A nanobody against an EthD domain-containing protein

A glutamate on a helix of the target, a bacterial EthD domain-containing protein, met the starting nanobody in three ways at once: through a salt bridge, a hydrogen bond and packing against aromatic rings. All structures and binding effects described here were predicted by computation, and none is an experimental finding.

Target sequence: MFKAIILLKKKEDVTPEQFKDWWINSHSPKAAKLPNIRKLCFNLVENEGEKAFDGVAEQWFDSQEDFENAYASEIGQMVAADSISNVLKRERLFVKEHDII

Starting nanobody: QVQLVESGGGLVQAGGSLRLSCAASGFTVDSANMAWFRRAPGKEREFVAAIKWSGGRTYYADSVKGRFTISRDHAKNTVSLQMNSLRPEDTAVYYCAASEDEYFGYFMAGDFDYWGQGTRVTVSA

Modelled complex:
Amino acid sequence: MFKAIILLKKKEDVTPEQFKDWWINSHSPKAAKLPNIRKLCFNLVENEGEKAFDGVAEQWFDSQEDFENAYASEIGQMVAADSISNVLKRERLFVKEHDII
Amino acid sequence: QVQLVESGGGLVQAGGSLRLSCAASGFTVDSANMAWFRRAPGKEREFVAAIKWSGGRTYYADSVKGRFTISRDHAKNTVSLQMNSLRPEDTAVYYCAASEDEYFGYFMAGDFDYWGQGTRVTVSA
Repeated sequence: MFKAIILLKKKEDVTPEQFKDWWINSHSPKAAKLPNIRKLCFNLVENEGEKAFDGVAEQWFDSQEDFENAYASEIGQMVAADSISNVLKRERLFVKEHDII
Repeated sequence: QVQLVESGGGLVQAGGSLRLSCAASGFTVDSANMAWFRRAPGKEREFVAAIKWSGGRTYYADSVKGRFTISRDHAKNTVSLQMNSLRPEDTAVYYCAASEDEYFGYFMAGDFDYWGQGTRVTVSA
């Protein structure tokens, strides 16, 4: 299992409601079509005030190769471009899960 | 000092072939992930092909699969793009790019640290 975490910071002129609407209603259906993605979860950050990130996406694939193939594809390029054009900052983390309980 | 210099661009008729080359200096092509991007008139740079440093696995944009082949030559310190069955929509400036990151991320221009100046490819109908 290969897991990626995507951290999103909304643009300054975008309200939290506008960010939620784009991310959950416009972007998420596109991201759900990534080739061979096994699980996708979008987490809205609910902290009040100024925050480093407004959204945290979690993506699960069977392998690093599957993740790379997904983003090399036309669908993956569209998903990445949609994120880049709609957010101020985007960070990615590749992680290994350690289930504690 | 890292440099990437592309060559091999030119004018070709649709259905023809070209081979692009990228000479690297300041690092070895086997120590970086290498990619080709292209920019058509009035458009943003788009991913074309990539080759991973470790294992040499290759990746291709859907629009070029089966027609283009990326390869590298350790002895000459070059990366090449063989382009067959060219179409007018392949007309673009082609750029060589390199990244020291172990992962390719999203195959977007922002994922690559070093860039060449580009070589022009024109495919006539």

With each chain numbered sequentially rather than by an antibody scheme, that glutamate was target Glu68. The binder's CDR2 engaged it through Lys52 and Tyr59, while binder Arg57 paired with target Glu65. CDR3 lay across helical target residues from Phe67 to Ile84 and reached the strand residues Arg92 and Phe94.

The first design carried Phe104Pro in CDR3, and its predicted effect on binding, relative to the start, was to improve it. The phenylalanine had only grazed target Glu68. Proline settled against target Phe2, Gln64, Phe67, Glu68 and Phe94, and its backbone hydrogen-bonded to target Arg92, although binder Phe107 lost touch with target Tyr71. The compact, rigid ring probably fitted this largely aromatic patch better. This design became the running best.

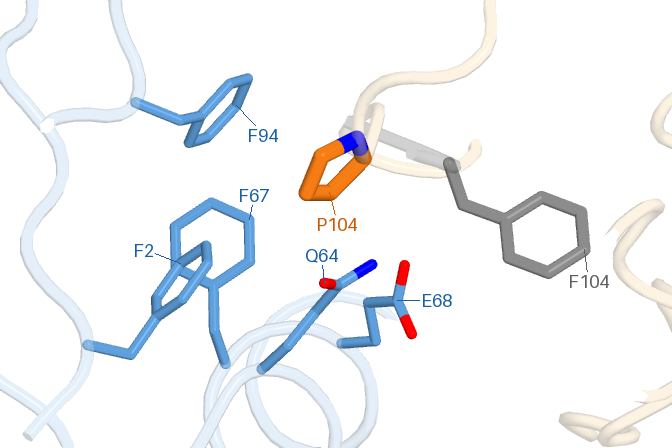
Phe104Pro is shown with the old side chain in gray, the new in orange, and target Phe2, Gln64, Phe67, Glu68 and Phe94 in blue. Only one of the repeated predictions is pictured each time, with dashes for its possible hydrogen bonds; some don't hold up in repeat predictions, and the text doesn't count them.

With Tyr106Trp and Phe107Tyr together, predicted binding went down sharply, and the nanobody could not be placed reliably. Binder Tyr106 had rested against target Ile6, Phe67, Tyr71, Arg90 and Arg92, and binder Phe107 against target Glu68 and Ala72. Either the larger ring or the added hydroxyl may have been hard to accommodate.

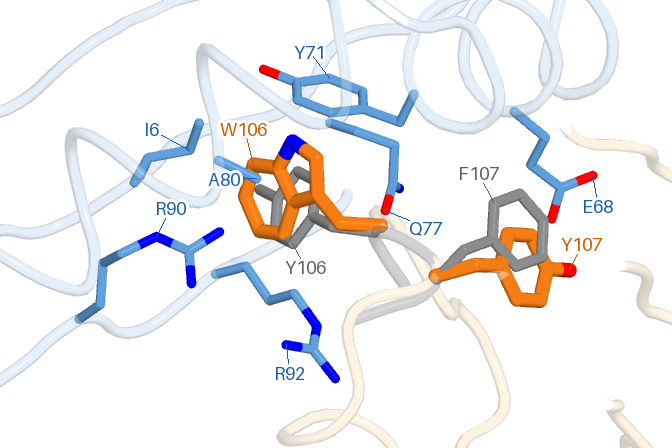
Tyr106Trp and Phe107Tyr are laid onto the earlier pose near target Ile6, Glu68, Tyr71 and Arg92.

The design combining Tyr103Thr and Tyr106Met was predicted to gain affinity. Threonine preserved the contact with target Phe94, and methionine kept all of its predecessor's partners except target Ile6. The backbone of binder Gly105 gained a hydrogen bond to target Glu68, which binder Pro104 no longer touched. Slimmer side chains may have let the loop resettle, but neither change could be credited alone. Both were carried forward.

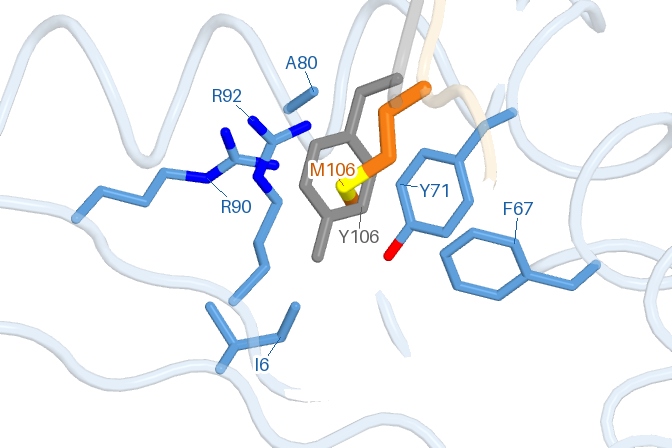
Tyr106Met is shown among target Ile6, Phe67, Tyr71, Arg90 and Arg92.

What Arg57Glu in CDR2 did to modelled binding was to reduce it greatly. The arginine had lain against target Glu65 in a salt bridge, and without it no dependable complex emerged. Glutamate presumably turned that attraction into repulsion.

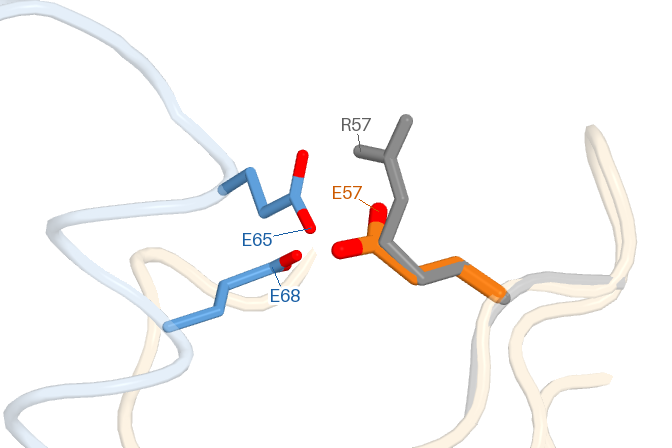
Arg57Glu is laid onto the earlier pose beside target Glu65 and Glu68.

With Lys52His, also in CDR2, computed binding fell steeply. The lysine had formed the salt bridge to target Glu68, and the variant's position was uncertain. Histidine, shorter and mostly uncharged at neutral pH, probably supplied neither the reach nor the charge.

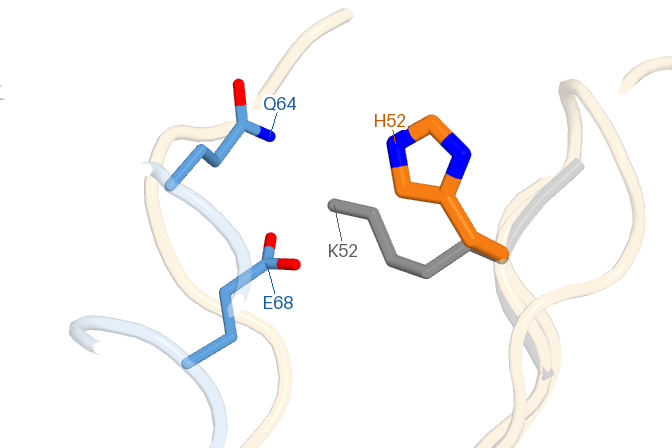
Lys52His is overlaid on the earlier pose beside target Gln64 and Glu68.

The design with Pro104Phe and Met106Tyr was expected to lose much of its affinity. Tyrosine matched the methionine's contacts, but phenylalanine touched only target Glu68, giving up the proline's hold on Phe2, Gln64, Phe67 and Phe94. Binder Gly105 also lost its hydrogen bond. Taken with the first design, this suggested position 104 as the likelier cause.

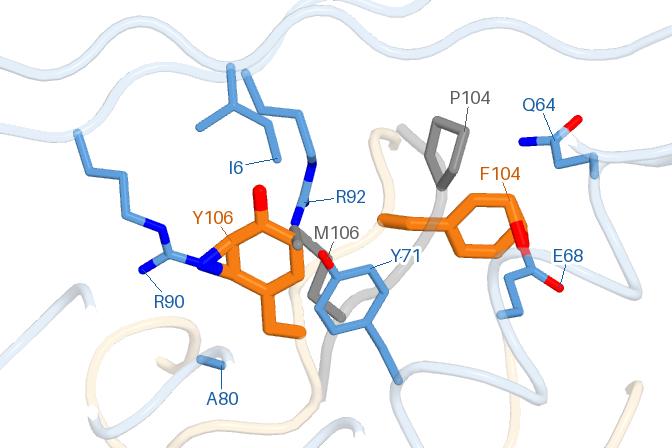
Pro104Phe and Met106Tyr appear with target Gln64, Glu68, Tyr71 and Arg92.

Pairing Tyr59Thr in CDR2 with Asp111Lys in CDR3 reduced predicted binding severely, leaving no trustworthy arrangement. The tyrosine had hydrogen-bonded to target Glu68 and leaned on Asn69, while the aspartate had formed a salt bridge with target Arg92. Threonine may have been too short, and lysine may have repelled the arginine, but the two effects were not separated.

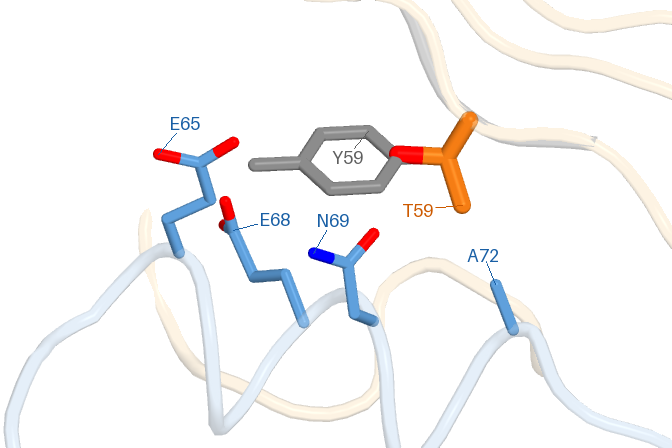
Tyr59Thr is laid onto the earlier pose near target Glu65, Glu68, Asn69 and Ala72.

With Met108Trp in CDR3, modelled binding went down. Methionine had covered target Ala80, Ala81 and Ile84, whereas tryptophan missed Ala80. A flexible chain seemed to follow this nonpolar helical surface better than a broad, flat ring.

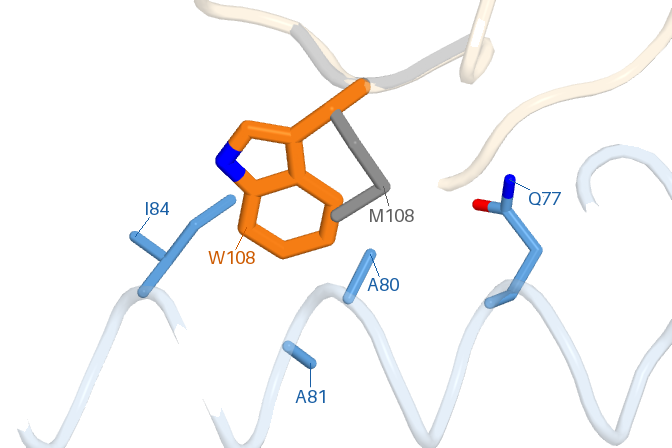
Met108Trp is shown against target Gln77, Ala80, Ala81 and Ile84.

The design with Pro104Tyr and Met106Ile was predicted to suffer a large loss of affinity. Tyrosine hydrogen-bonded to target Gln64 but lost Phe67, and isoleucine no longer reached target Arg90. Target Glu68 also lost its packing with binder Lys52 and its hydrogen bond to binder Gly105. The new polar contact apparently could not repay these losses.

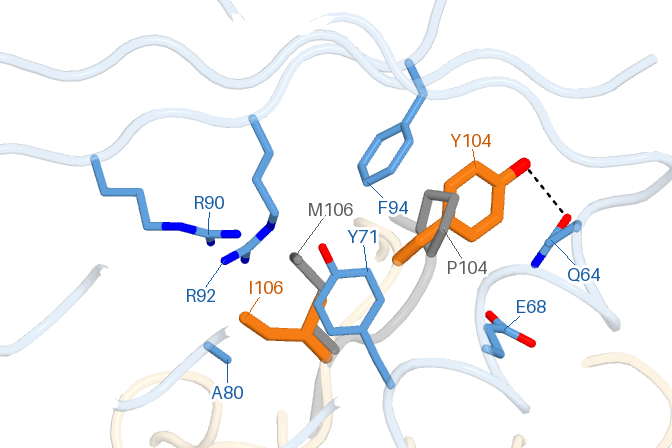
Pro104Tyr and Met106Ile appear with target Gln64, Glu68, Arg90 and Phe94.

The computed effect of Phe107Ser was to weaken binding greatly, with no clear placement of the binder. The phenylalanine ring had rested on target Glu68 and Ala72, and small, polar serine probably left that stretch of helix uncovered.

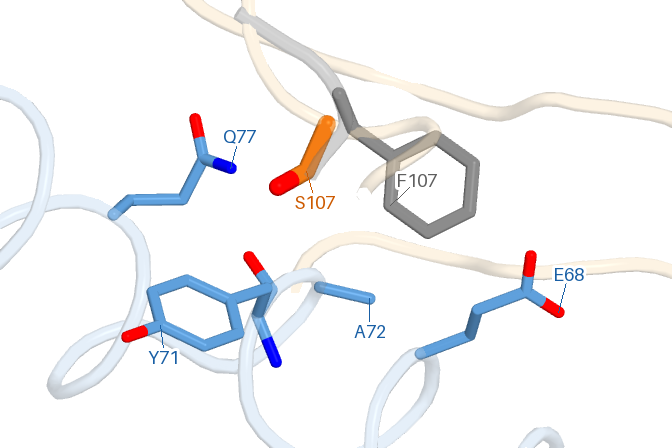
Phe107Ser is overlaid on the earlier pose near target Glu68, Tyr71, Ala72 and Gln77.

With Pro104Tyr alone, predicted binding dropped steeply. No reliable complex showed what had replaced the proline's contacts, though the bulky ring plausibly fitted its niche poorly. This change was therefore damaging even without Met106Ile.

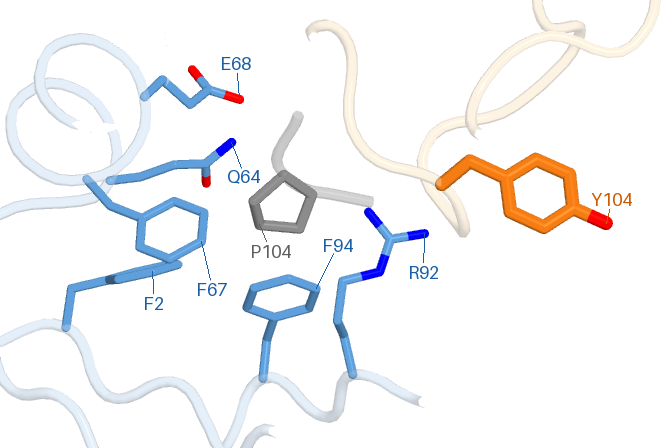
Pro104Tyr is laid onto the earlier pose among target Phe2, Gln64, Phe67 and Phe94.

The design bearing Arg57Tyr and Tyr59Met was expected to lose affinity heavily, and its binding geometry was unresolved. The changes removed both the charge that had paired with target Glu65 and the hydroxyl available to target Glu68. Hydrophobic bulk seemed a poor substitute on this acidic face, although each change's share was unknown.

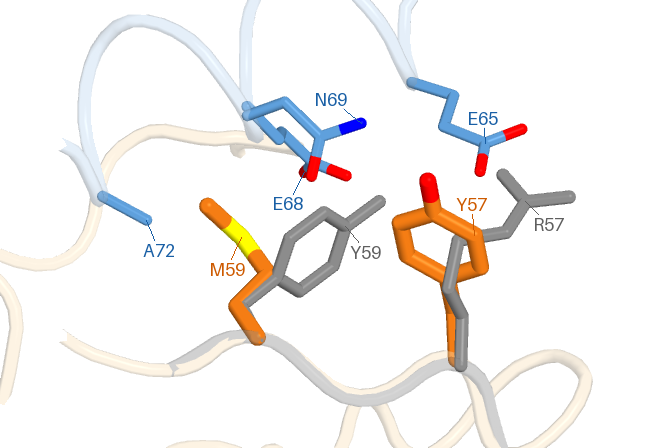
Arg57Tyr and Tyr59Met are overlaid on the earlier pose beside target Glu65, Glu68 and Asn69.

What Phe107Trp did to predicted binding was to improve it. Tryptophan retained the packing on target Glu68 and Ala72 and the backbone hydrogen bond to target Gln77. It also reached target Tyr71 and hydrogen-bonded to the backbone of Glu68. Indole offers a wider surface than phenyl and an NH donor, and both probably helped. This design became the running best.

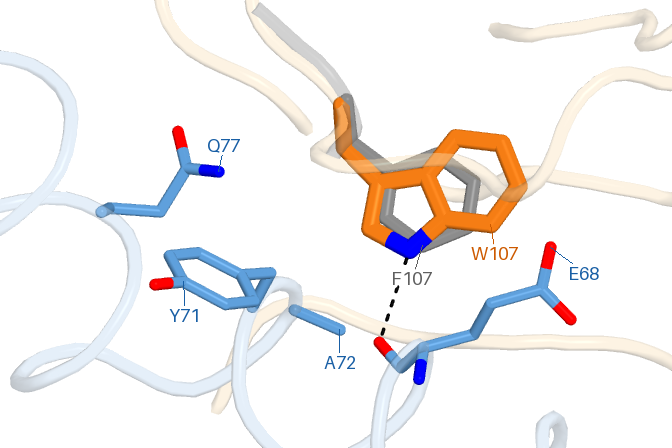
Phe107Trp is shown with target Glu68, Tyr71, Ala72 and Gln77.

With Pro104Lys, modelled binding went far down, and the nanobody had no well-defined position. Lysine would have brought a charge to target Phe2, Phe67 and Phe94 while freeing the backbone that proline had restrained, and either could explain the loss.

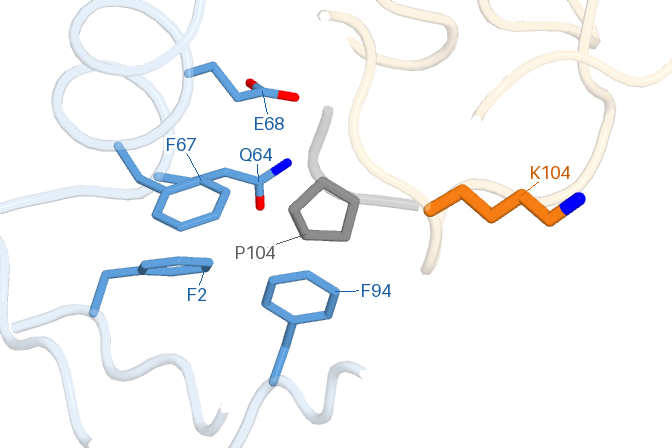
Pro104Lys is laid onto the earlier pose among target Phe2, Gln64, Phe67 and Phe94.

The design with Pro104Phe and Trp107Phe was computed to lose a great deal of affinity. Binder Phe104 merely brushed target Gln64, Glu68 and Phe94. Binder Phe107 kept the tryptophan's packing partners, but both it and binder Gly105 were left without hydrogen bonds to target Glu68. Each change undid an earlier predicted gain, so both probably contributed.

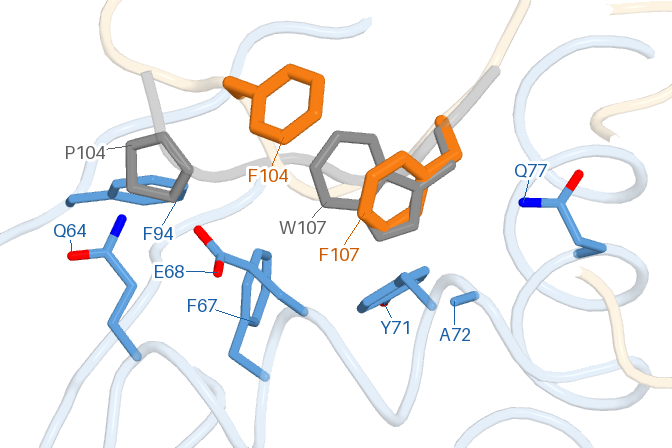
Pro104Phe and Trp107Phe appear with target Gln64, Glu68, Tyr71 and Phe94.

What Met106Phe did to predicted binding was essentially nothing. The ring kept the methionine's contacts and added target Ile6 and Phe94, and binder Thr103 also picked up contact with that phenylalanine. The contacts did not explain why wider packing brought no gain. Methionine stayed in the running best.

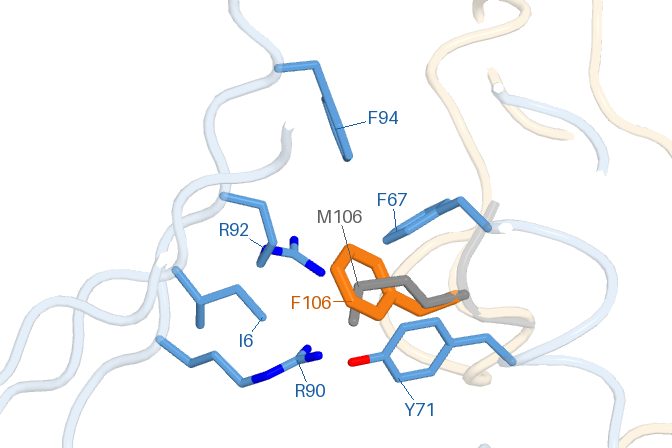
Met106Phe is shown among target Ile6, Phe67, Tyr71, Arg90, Arg92 and Phe94.

With Tyr59Arg, computed binding fell sharply, and no convincing complex remained. A positive charge might have seemed suited to target Glu68, but arginine apparently could not reproduce the tyrosine's combination of a hydrogen bond and ring packing against target Glu68 and Asn69.

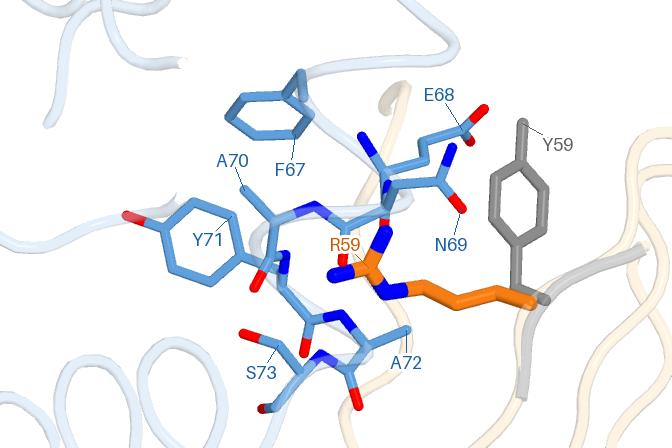
Tyr59Arg is overlaid on the earlier pose near target Glu68, Asn69 and Ala72.

The Gly105Arg design was predicted to lose much of the running best's affinity. The backbone hydrogen bond to target Glu68 survived, but binder Phe47 in the framework parted from target Gln77, and binder Met106 from target Arg90. These remote losses suggested that a large side chain in place of glycine had shifted the loop or the binder's seating.

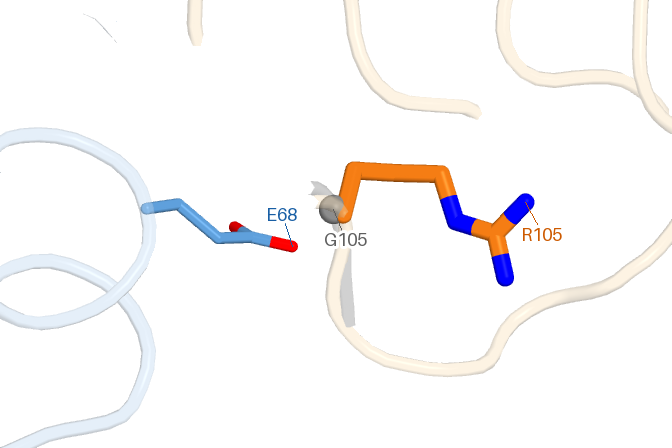
Gly105Arg is shown beside target Glu68.

The best design overall carried Tyr103Thr, Phe104Pro, Tyr106Met and Phe107Trp. It was predicted to bind far better than the start, and its interface was modelled with confidence.

Final nanobody: QVQLVESGGGLVQAGGSLRLSCAASGFTVDSANMAWFRRAPGKEREFVAAIKWSGGRTYYADSVKGRFTISRDHAKNTVSLQMNSLRPEDTAVYYCAASEDETPGMWMAGDFDYWGQGTRVTVSA

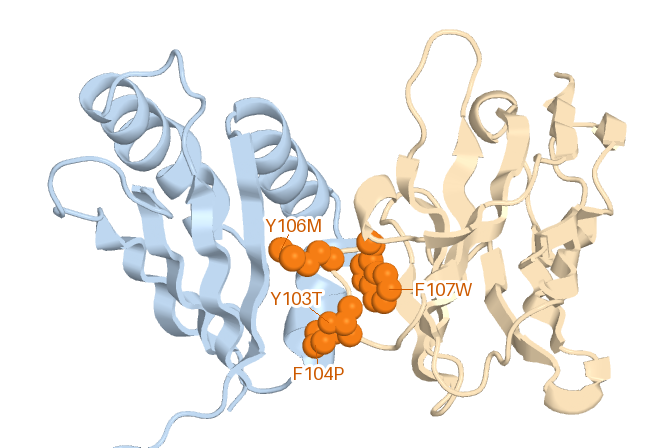
The whole final complex is shown with the target in pale blue, the binder in pale orange and the side chains that differ from the start as orange spheres.

Against the target's acidic helix, the predictions favored long, positive side chains at binder positions 52 and 57, paired with target Glu68 and Glu65, and a tyrosine at 59 that both packed and hydrogen-bonded. In CDR3 they favored proline at 104 against the target's phenylalanines, glycine at 105, tryptophan at 107 along the helix, and flexible methionine at 108. Position 106 accepted hydrophobic methionine or phenylalanine about equally. Binder Asp111 supplied a salt bridge to target Arg92, although neither it nor position 103 was changed alone.

The predictions argued against removing or reversing the CDR2 charges, replacing binder Tyr59, and placing large side chains at 104 or 105, a small polar one at 107 or a bulky ring at 108. Overall, they favored a binder that kept its polar partners around target Glu68 and matched the neighboring nonpolar surface in shape, since extra bulk alone brought no dependable gain.